# Recognition of a PemK-like protein by a helical minibinder

The target is a PemK-like protein from Bacillota, or possibly one domain of it. The site centres on a short helix and its flanking loops, and the binder is an 84-residue miniprotein. Structures and effects on binding are all computed, so they are plausible estimates rather than measurements.

Target sequence: MDLEIGQVISARIRFNNFGLKSSSKHPYLIVGIDEELRTVEIAQLDSLQGKEYKAAMRCNKVIFCDEPIETVIDRDSYVQLDNTFRVELYDGLTRYRRQTDKLSEEKLKDVLKSYRSYHEVHHIDENKQVYMDRGEFENLQNT

Starting binder: MLSREEIRKIIDRVIELHREGSLSAFIRMIFILSYLLREGDFEDIREVAHELDDRGVSLSYLDKLMDGANDVKNKIERARRERQ

Predicted starting complex, target first:
């Protein structure tokens, strides 16, 4: 099965071009797949609990895990629209998918709209424009 | 809930401190925003966040400031609870 936008992967990544790396696996929502450039774009997810101010911020998009009940997140969450990463698209990447289900169509459409709108008016600092090829990404998972 | 005057004062002061750019100003912004998180309702917080963004405080910078403010808010609330 190929990766699809709206699926969630659990992975360790490099956060910036100064080499800061995650110490544990975190969930990331797939927000883009470019087959011509062979890249997957992922956005960091985090738990919403006790953080209503996150919903007030235009750089964050809230995803409630009910109505409809979602299977790819287990709690109310937010996606960080300004905290995205690119990974090489390769067949083995599906190994890190939490499951084959996607975020519900309505919520995914809403998230993708917010994602596109945010990036139309905001520049992401070059230090945060992270790309990890297959080798680097696999190495991060095995450490 | 905060008054319209209080909201305006918070916005103006945070912008002033952001322009100053010192470590002292950064710390003061955190405490001002922790007050916003303690005393403001959701719409107060949304109005401040949106206005600061519109006036040129980058959302990623502001988001980090708000994380710091939330940490201060939580420490204050925990300290009050422990004195009971």
């Amino acid at each position: 099965m190929d990766l699809e936008i709206g699926q969630v992967i659990s992975a360790r990544i490099r956060f910036n071009n100064f080499g800061l790396k995650s110490s544990s696996k975190h969930p990331y929502l797939i927000v883009g797949i470019d087959e011509e450039l062979r890249t997957v774009e992922i956005a960091q997810l985090d738990s919403l609990q006790g953080k209503e101010y996150k919903a007030a911020m235009r750089c964050n998009k809230v995803i409630f895990c009910d109505e409809p009940i979602e299977t790819v997140i287990d709690r109310d969450s937010y996606v960080q629209l300004d905290n995205t990463f690119r990974v090489e698209l390769y067949d083995g990447l599906t190994r890190y998918r939490r499951q084959t289900d996607k975020l519900s169509e309505e919520k995914l459409k809403d998230v993708l709209k917010s994602y596109r709108s945010y990036h139309e008016v905001h520049h992401i600092d070059e230090n945060k424009q992270v790309y990890m090829d297959r080798g680097e990404f696999e190495n991060l998972q095995n450490t | 809930m905060l008054s319209r005057e209080e909201i305006r004062k918070i916005i103006d002061r945070v912008i002033e401190l952001h322009r100053e750019g010192s470590l002292s100003a950064f710390i003061r912004m955190i405490f001002i925003l922790s007050y916003l998180l303690r005393e403001g309702d959701f719409e107060d917080i949304r109005e401040v966040a949106h206005e600061l963004d519109d006036r040129g405080v980058s959302l990623s910078y502001l988001d980090k400031l708000m994380d710091g403010a939330n940490d201060v808010k939580n420490k204050i609330e925990r300290a009050r609870r422990e004195r009971q």

The target's helix presents Y53, K54 and A56, and the following loop carries M57 and R58. Every mutation is in the binder, and each candidate is built on, and compared with, the best design so far.

## K9E, R13E, D53E and L59F

Binder K9 and R13 make no steady target contact, D53 forms a salt bridge with target R58, and L59 lies against target R58, C59, Y118 and H122. Predicted affinity is much lower, and no reliable binding mode emerges. Phenylalanine may crowd its niche, but the mutations cannot be judged separately.

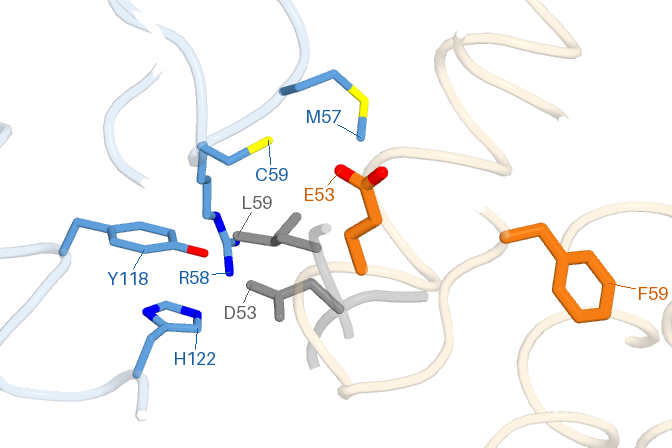
L59F and D53E overlaid on the earlier pose near target R58, Y118 and H122, with old side chains gray, new ones orange and target residues blue. Here and below, any dashes link polar atoms that lie close in one sampled model; some don't hold up in repeat predictions, and the text doesn't count them.

## L37V

Binder L37 rests on target Y53. With valine, predicted affinity is lower and the binder's placement becomes uncertain. The shorter, β-branched side chain may fall short of the ring or suit its helix less well.

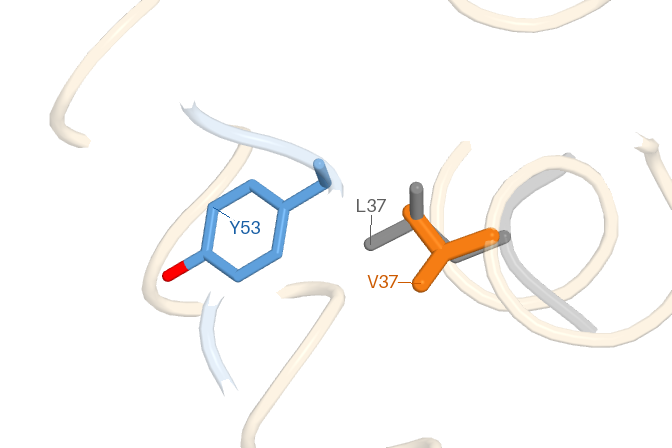
L37V beside target Y53.

## D54Q, S60V and L62W

Binder D54 pairs with target R58, S60 grazes target D82, and L62 contacts target M57. This candidate has much lower predicted affinity and no dependable pose. Lost charge pairing and the bulk of tryptophan are both plausible causes.

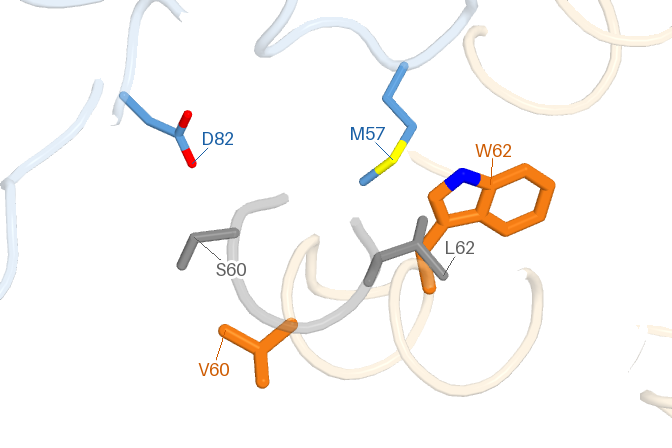
L62W and S60V with target M57 and D82.

## A49H

Binder A49 only brushes target A56 and M57. Histidine lowers predicted affinity and leaves the docking unresolved, perhaps because there is too little room for a ring.

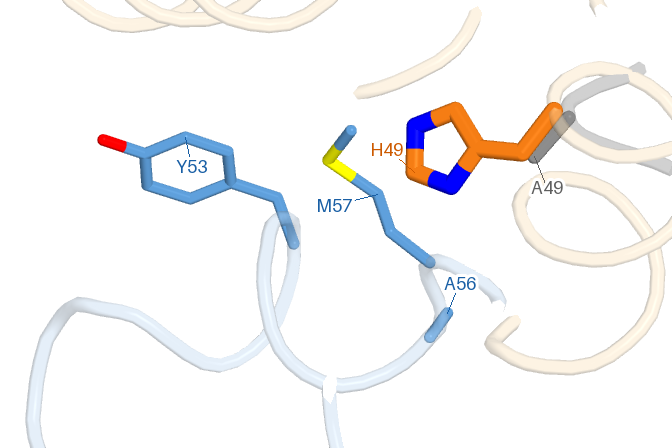
A49H near target Y53, A56 and M57.

## S60R, D63N and D67Y

Binder S60 skims target D82, while D63 and D67 form salt bridges with target K54; D67 also hydrogen-bonds to target Y53. Predicted affinity falls steeply, without a credible pose. Stripping the lysine of both acidic partners could contribute, as could the added bulk.

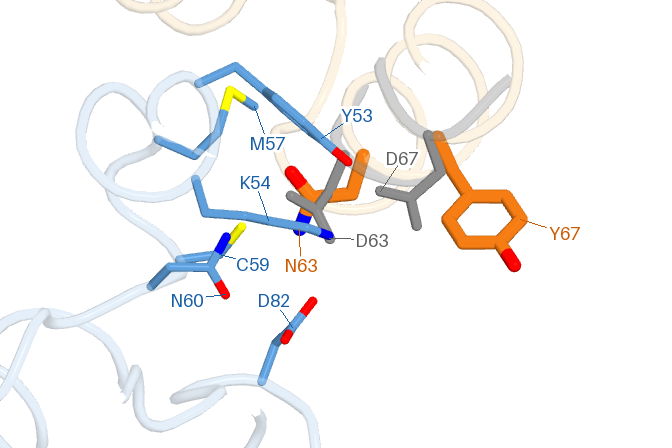
D63N and D67Y superimposed on the earlier pose near target Y53 and K54.

## F42A, D54N, L59E and D67S

Binder F42 covers target A55 and A56, L59 sits by target C59 and Y118, and D54 and D67 pair with target R58 and K54, respectively. The result is much lower predicted affinity and no settled complex. Nonpolar surface and salt bridges are sacrificed together, obscuring which matters most.

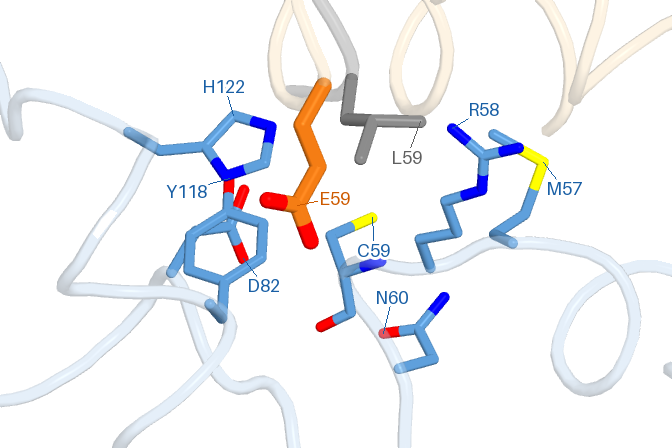
L59E placed on the earlier pose near target C59, D82 and Y118.

## F42Y

Binder F42 lies over target A55 and A56. Adding a hydroxyl gives lower predicted affinity. Tyrosine keeps those contacts and even hydrogen-bonds to the backbone of target A55, so the contacts do not explain the loss. The bond may not repay the cost of removing water from the hydroxyl.

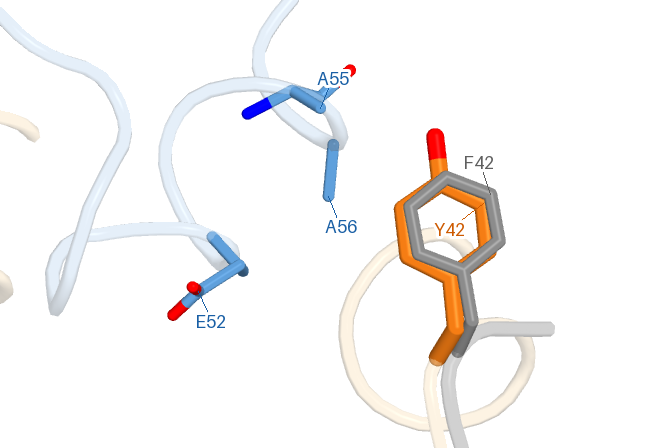
F42Y with target E52, A55 and A56.

## D63S

Binder D63 forms a salt bridge with target K54. Predicted affinity is higher with serine, and this becomes the best design so far.

S63 touches target M57. Binder F42 now reaches target V62, and binder H50 gains hydrogen bonds to the backbone of target A56 and to target R58, although binder L59 and M66 lose some packing. A small, neutral residue probably lets the surfaces settle together while binder D67 remains available to the lysine.

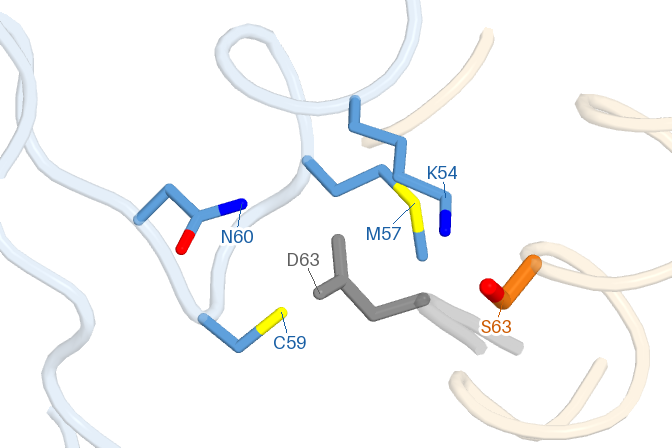
D63S near target K54 and M57.

## R46E, H50N, L59F and L62S

Binder R46 contacts target A56, H50 hydrogen-bonds to target A56 and R58, and L59 and L62 meet target M57, with L59 also touching target Y118. Predicted affinity drops sharply, and the pose is indeterminate. Disrupting the histidine's bonds or uncovering the methionine might be responsible.

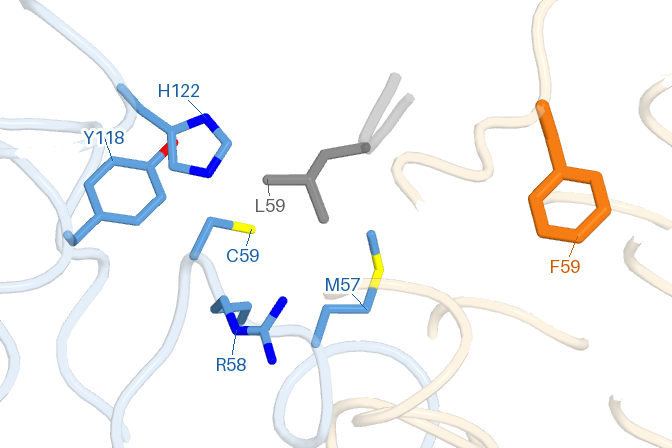
L59F overlaid on the earlier pose near target M57 and Y118.

## F42S, A49K, D53N and L62A

Binder F42 spans target E52, A55, A56 and V62, and A49 lightly meets target A56 and M57. Binder D53 pairs with target R58, and L62 rests on target M57. Much lower predicted affinity follows, with no trustworthy placement. The set probably both weakens hydrophobic packing and removes attraction to the arginine.

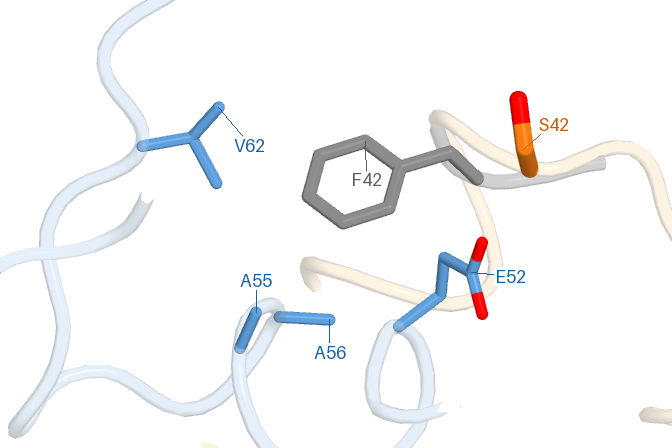
F42S set on the earlier pose near target E52, A55, A56 and V62.

## M29Q, E51A, D53E and L59N

Binder M29 and E51 have no persistent target contact, D53 pairs with target R58, and L59 lies against target M57 and Y118. Predicted affinity is much higher, and all four mutations are carried forward.

Binder E53 keeps the salt bridge, lies along the arginine and hydrogen-bonds to target H122. Binder N59 touches target C59 and hydrogen-bonds to target D82 and Y118, while binder S63 gains a hydrogen bond to target K54. Q29 and A51 stay clear of the target. Glutamate's reach and asparagine's amide plausibly suit this polar edge, though neither is introduced alone.

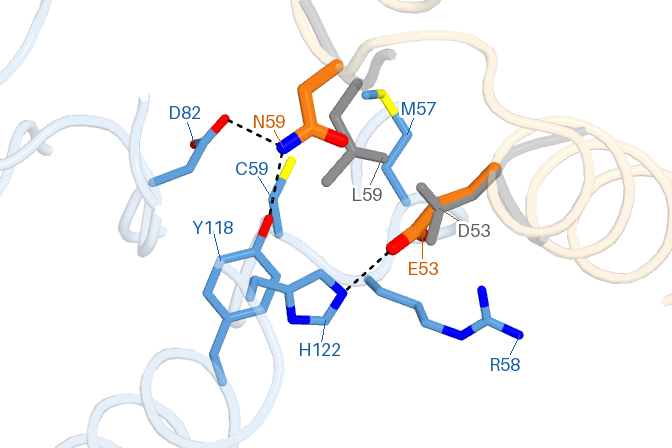
L59N and D53E near target R58, D82, Y118 and H122, with the old binder overlaid on the new pose.

## N59I

Binder N59 hydrogen-bonds to target D82 and Y118. Isoleucine gives much lower predicted affinity. It touches target M57 and Y118 but cannot make those bonds, and binder E53 loses its salt bridge to target R58. The amide seems to help position its neighbours as well.

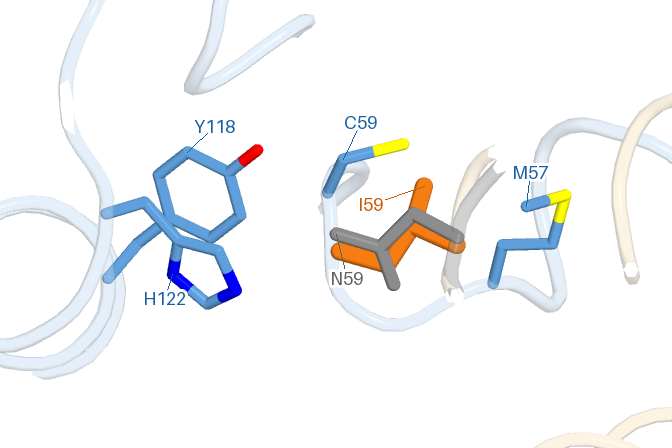
N59I near target M57, C59 and Y118, with the old binder superimposed on the new pose.

## M66L, D71E and R78A

Binder M66 leans on target Y53; D71 and R78 have no lasting target contact. Predicted affinity is far lower. L66 touches target Y53 and M57, but binder R46 and A49 lose target A56, and binder N59 packs less against target D82. Branched leucine may disturb the fit, although the other mutations could act indirectly.

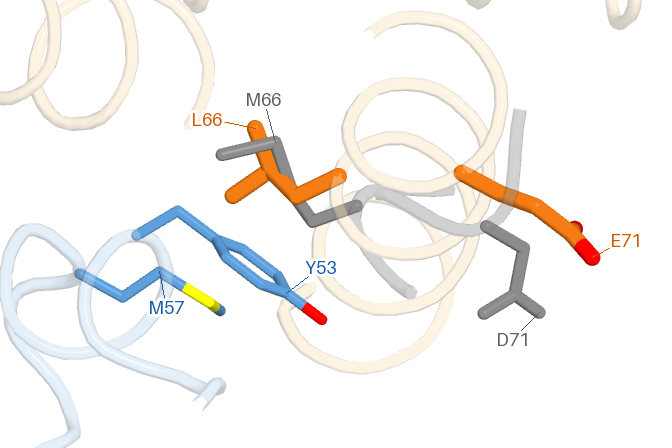
M66L and D71E, shown with target Y53 and M57.

## L37Y, E53L, D54R and L62I

Binder L37 now just grazes target Y53, E53 and D54 pair with target R58, and L62 contacts target M57. Predicted affinity declines steeply, and no convincing complex forms. A likely contributor is that target R58 loses its acidic partners and faces a like charge.

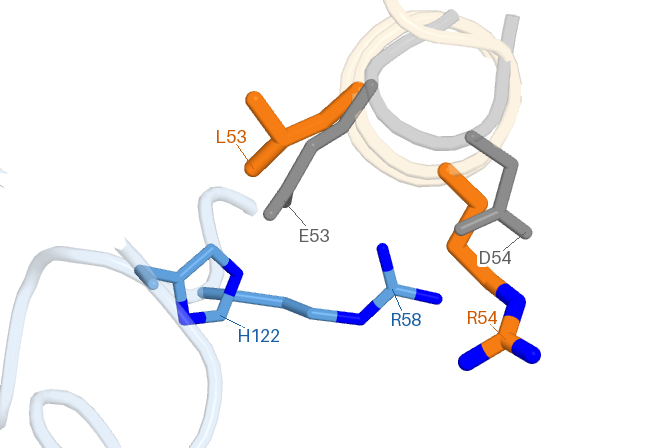
E53L and D54R overlaid on the earlier pose near target R58 and H122.

## L37V, M66F and N70H

All three original binder residues touch target Y53, L37 only lightly. This candidate has lower predicted affinity. F66 and H70 stay on the tyrosine, and H70 hydrogen-bonds to the backbone of target G50, but V37 loses contact. Valine, already unfavorable alone, may account for part of the decline.

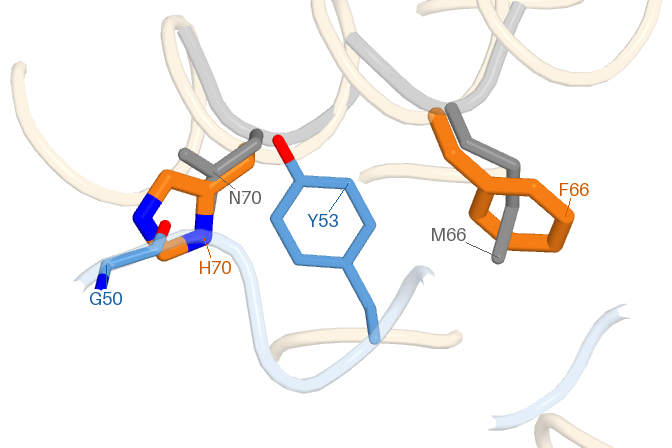
N70H and M66F with target G50 and Y53.

## D67N

Binder D67 hydrogen-bonds to target Y53 and forms a salt bridge with target K54. With asparagine, predicted affinity is much lower. N67 scarcely reaches either residue, and binder N59 loses target D82. Because the two side chains are nearly the same size, the negative charge appears to be what matters.

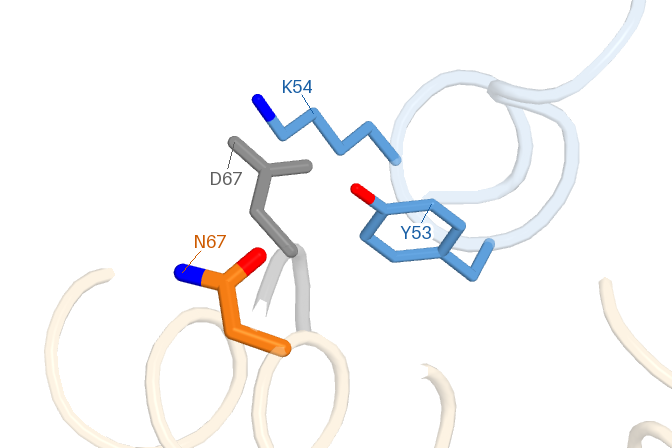
D67N beside target Y53 and K54.

## R28A, F42D, M66L and R80E

Binder F42 covers target A55 and A56, M66 meets target Y53, and R28 and R80 make no steady target contact. Predicted affinity is far lower. The binder shifts, leaving D42 off the target and L66 against target L20. Trading an aromatic anchor for a charge may be what dislodges it.

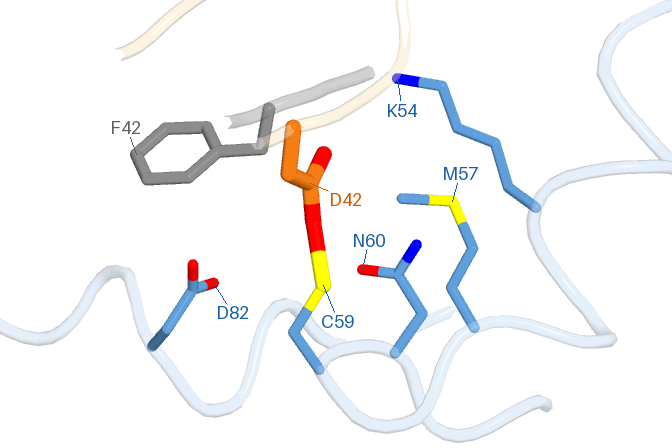
F42D shown with target K54, M57, C59, N60 and D82, the old binder overlaid on the new pose.

## R46V, S60D and M66N

Binder R46 touches target A56, S60 has no steady partner, and M66 rests on target Y53. Predicted affinity is higher, and the three mutations are kept.

V46 retains target A56, and D60 stays out of contact. N66 hydrogen-bonds to the backbone of target G50, E52 and Y53, while binder L33 and L36 close onto the tyrosine. Binder N59 gives up target C59 and its bond to target D82, and binder F42 leaves target A55. The compact amide probably suits exposed backbone better than the nonpolar residues tried at 66, but its contribution is not isolated.

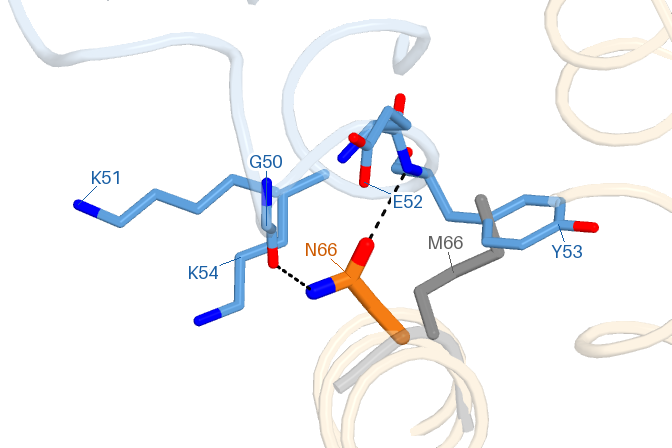
M66N near target G50, K51, E52, Y53 and K54, with the old binder superimposed on the new pose.

## The resulting design

That candidate is the best overall, with a confidently modelled interface and much higher predicted affinity than the start. It carries M29Q, R46V, E51A, D53E, L59N, S60D, D63S and M66N.

Final binder: MLSREEIRKIIDRVIELHREGSLSAFIRQIFILSYLLREGDFEDIVEVAHALEDRGVSNDYLSKLNDGANDVKNKIERARRERQ

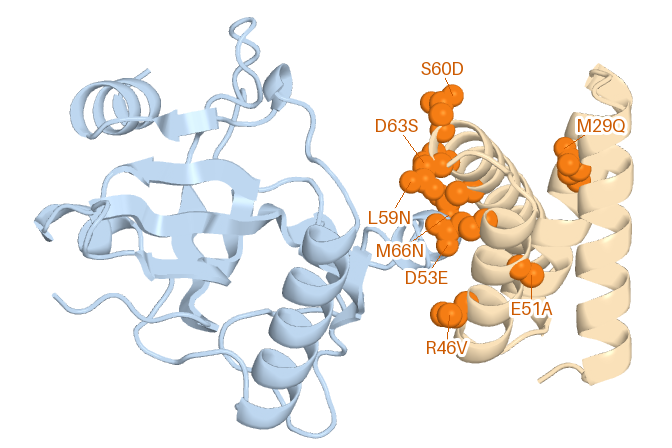
The whole final complex, with the target pale blue, the binder pale orange and the mutated side chains as orange spheres.

## What the target wants from a binder

The predictions favor nonpolar side chains around target Y53, supplied by binder L33, L36, L37, I45 and L62, the last also covering target M57. They favor phenylalanine at binder 42, against target L48, A56, V62 and F64, and compact binder residues such as V46 and A49 facing target A56.

Around this core they favor well-placed polar groups. Binder D67 pairs with target K54, with a small neutral serine nearby at 63. Binder E53 and D54 pair with target R58, and binder H50, N66 and N70 hydrogen-bond to target backbone. Asparagine is preferred to isoleucine at binder 59, although its final contact is only with target M57.

The clearest changes to avoid, each tested alone, are neutralizing binder 67, shortening 37, placing a ring at 49, adding a hydroxyl at 42 and putting isoleucine at 59. Removing the acids facing target R58 also looks unfavorable, though that evidence comes only from combined mutations.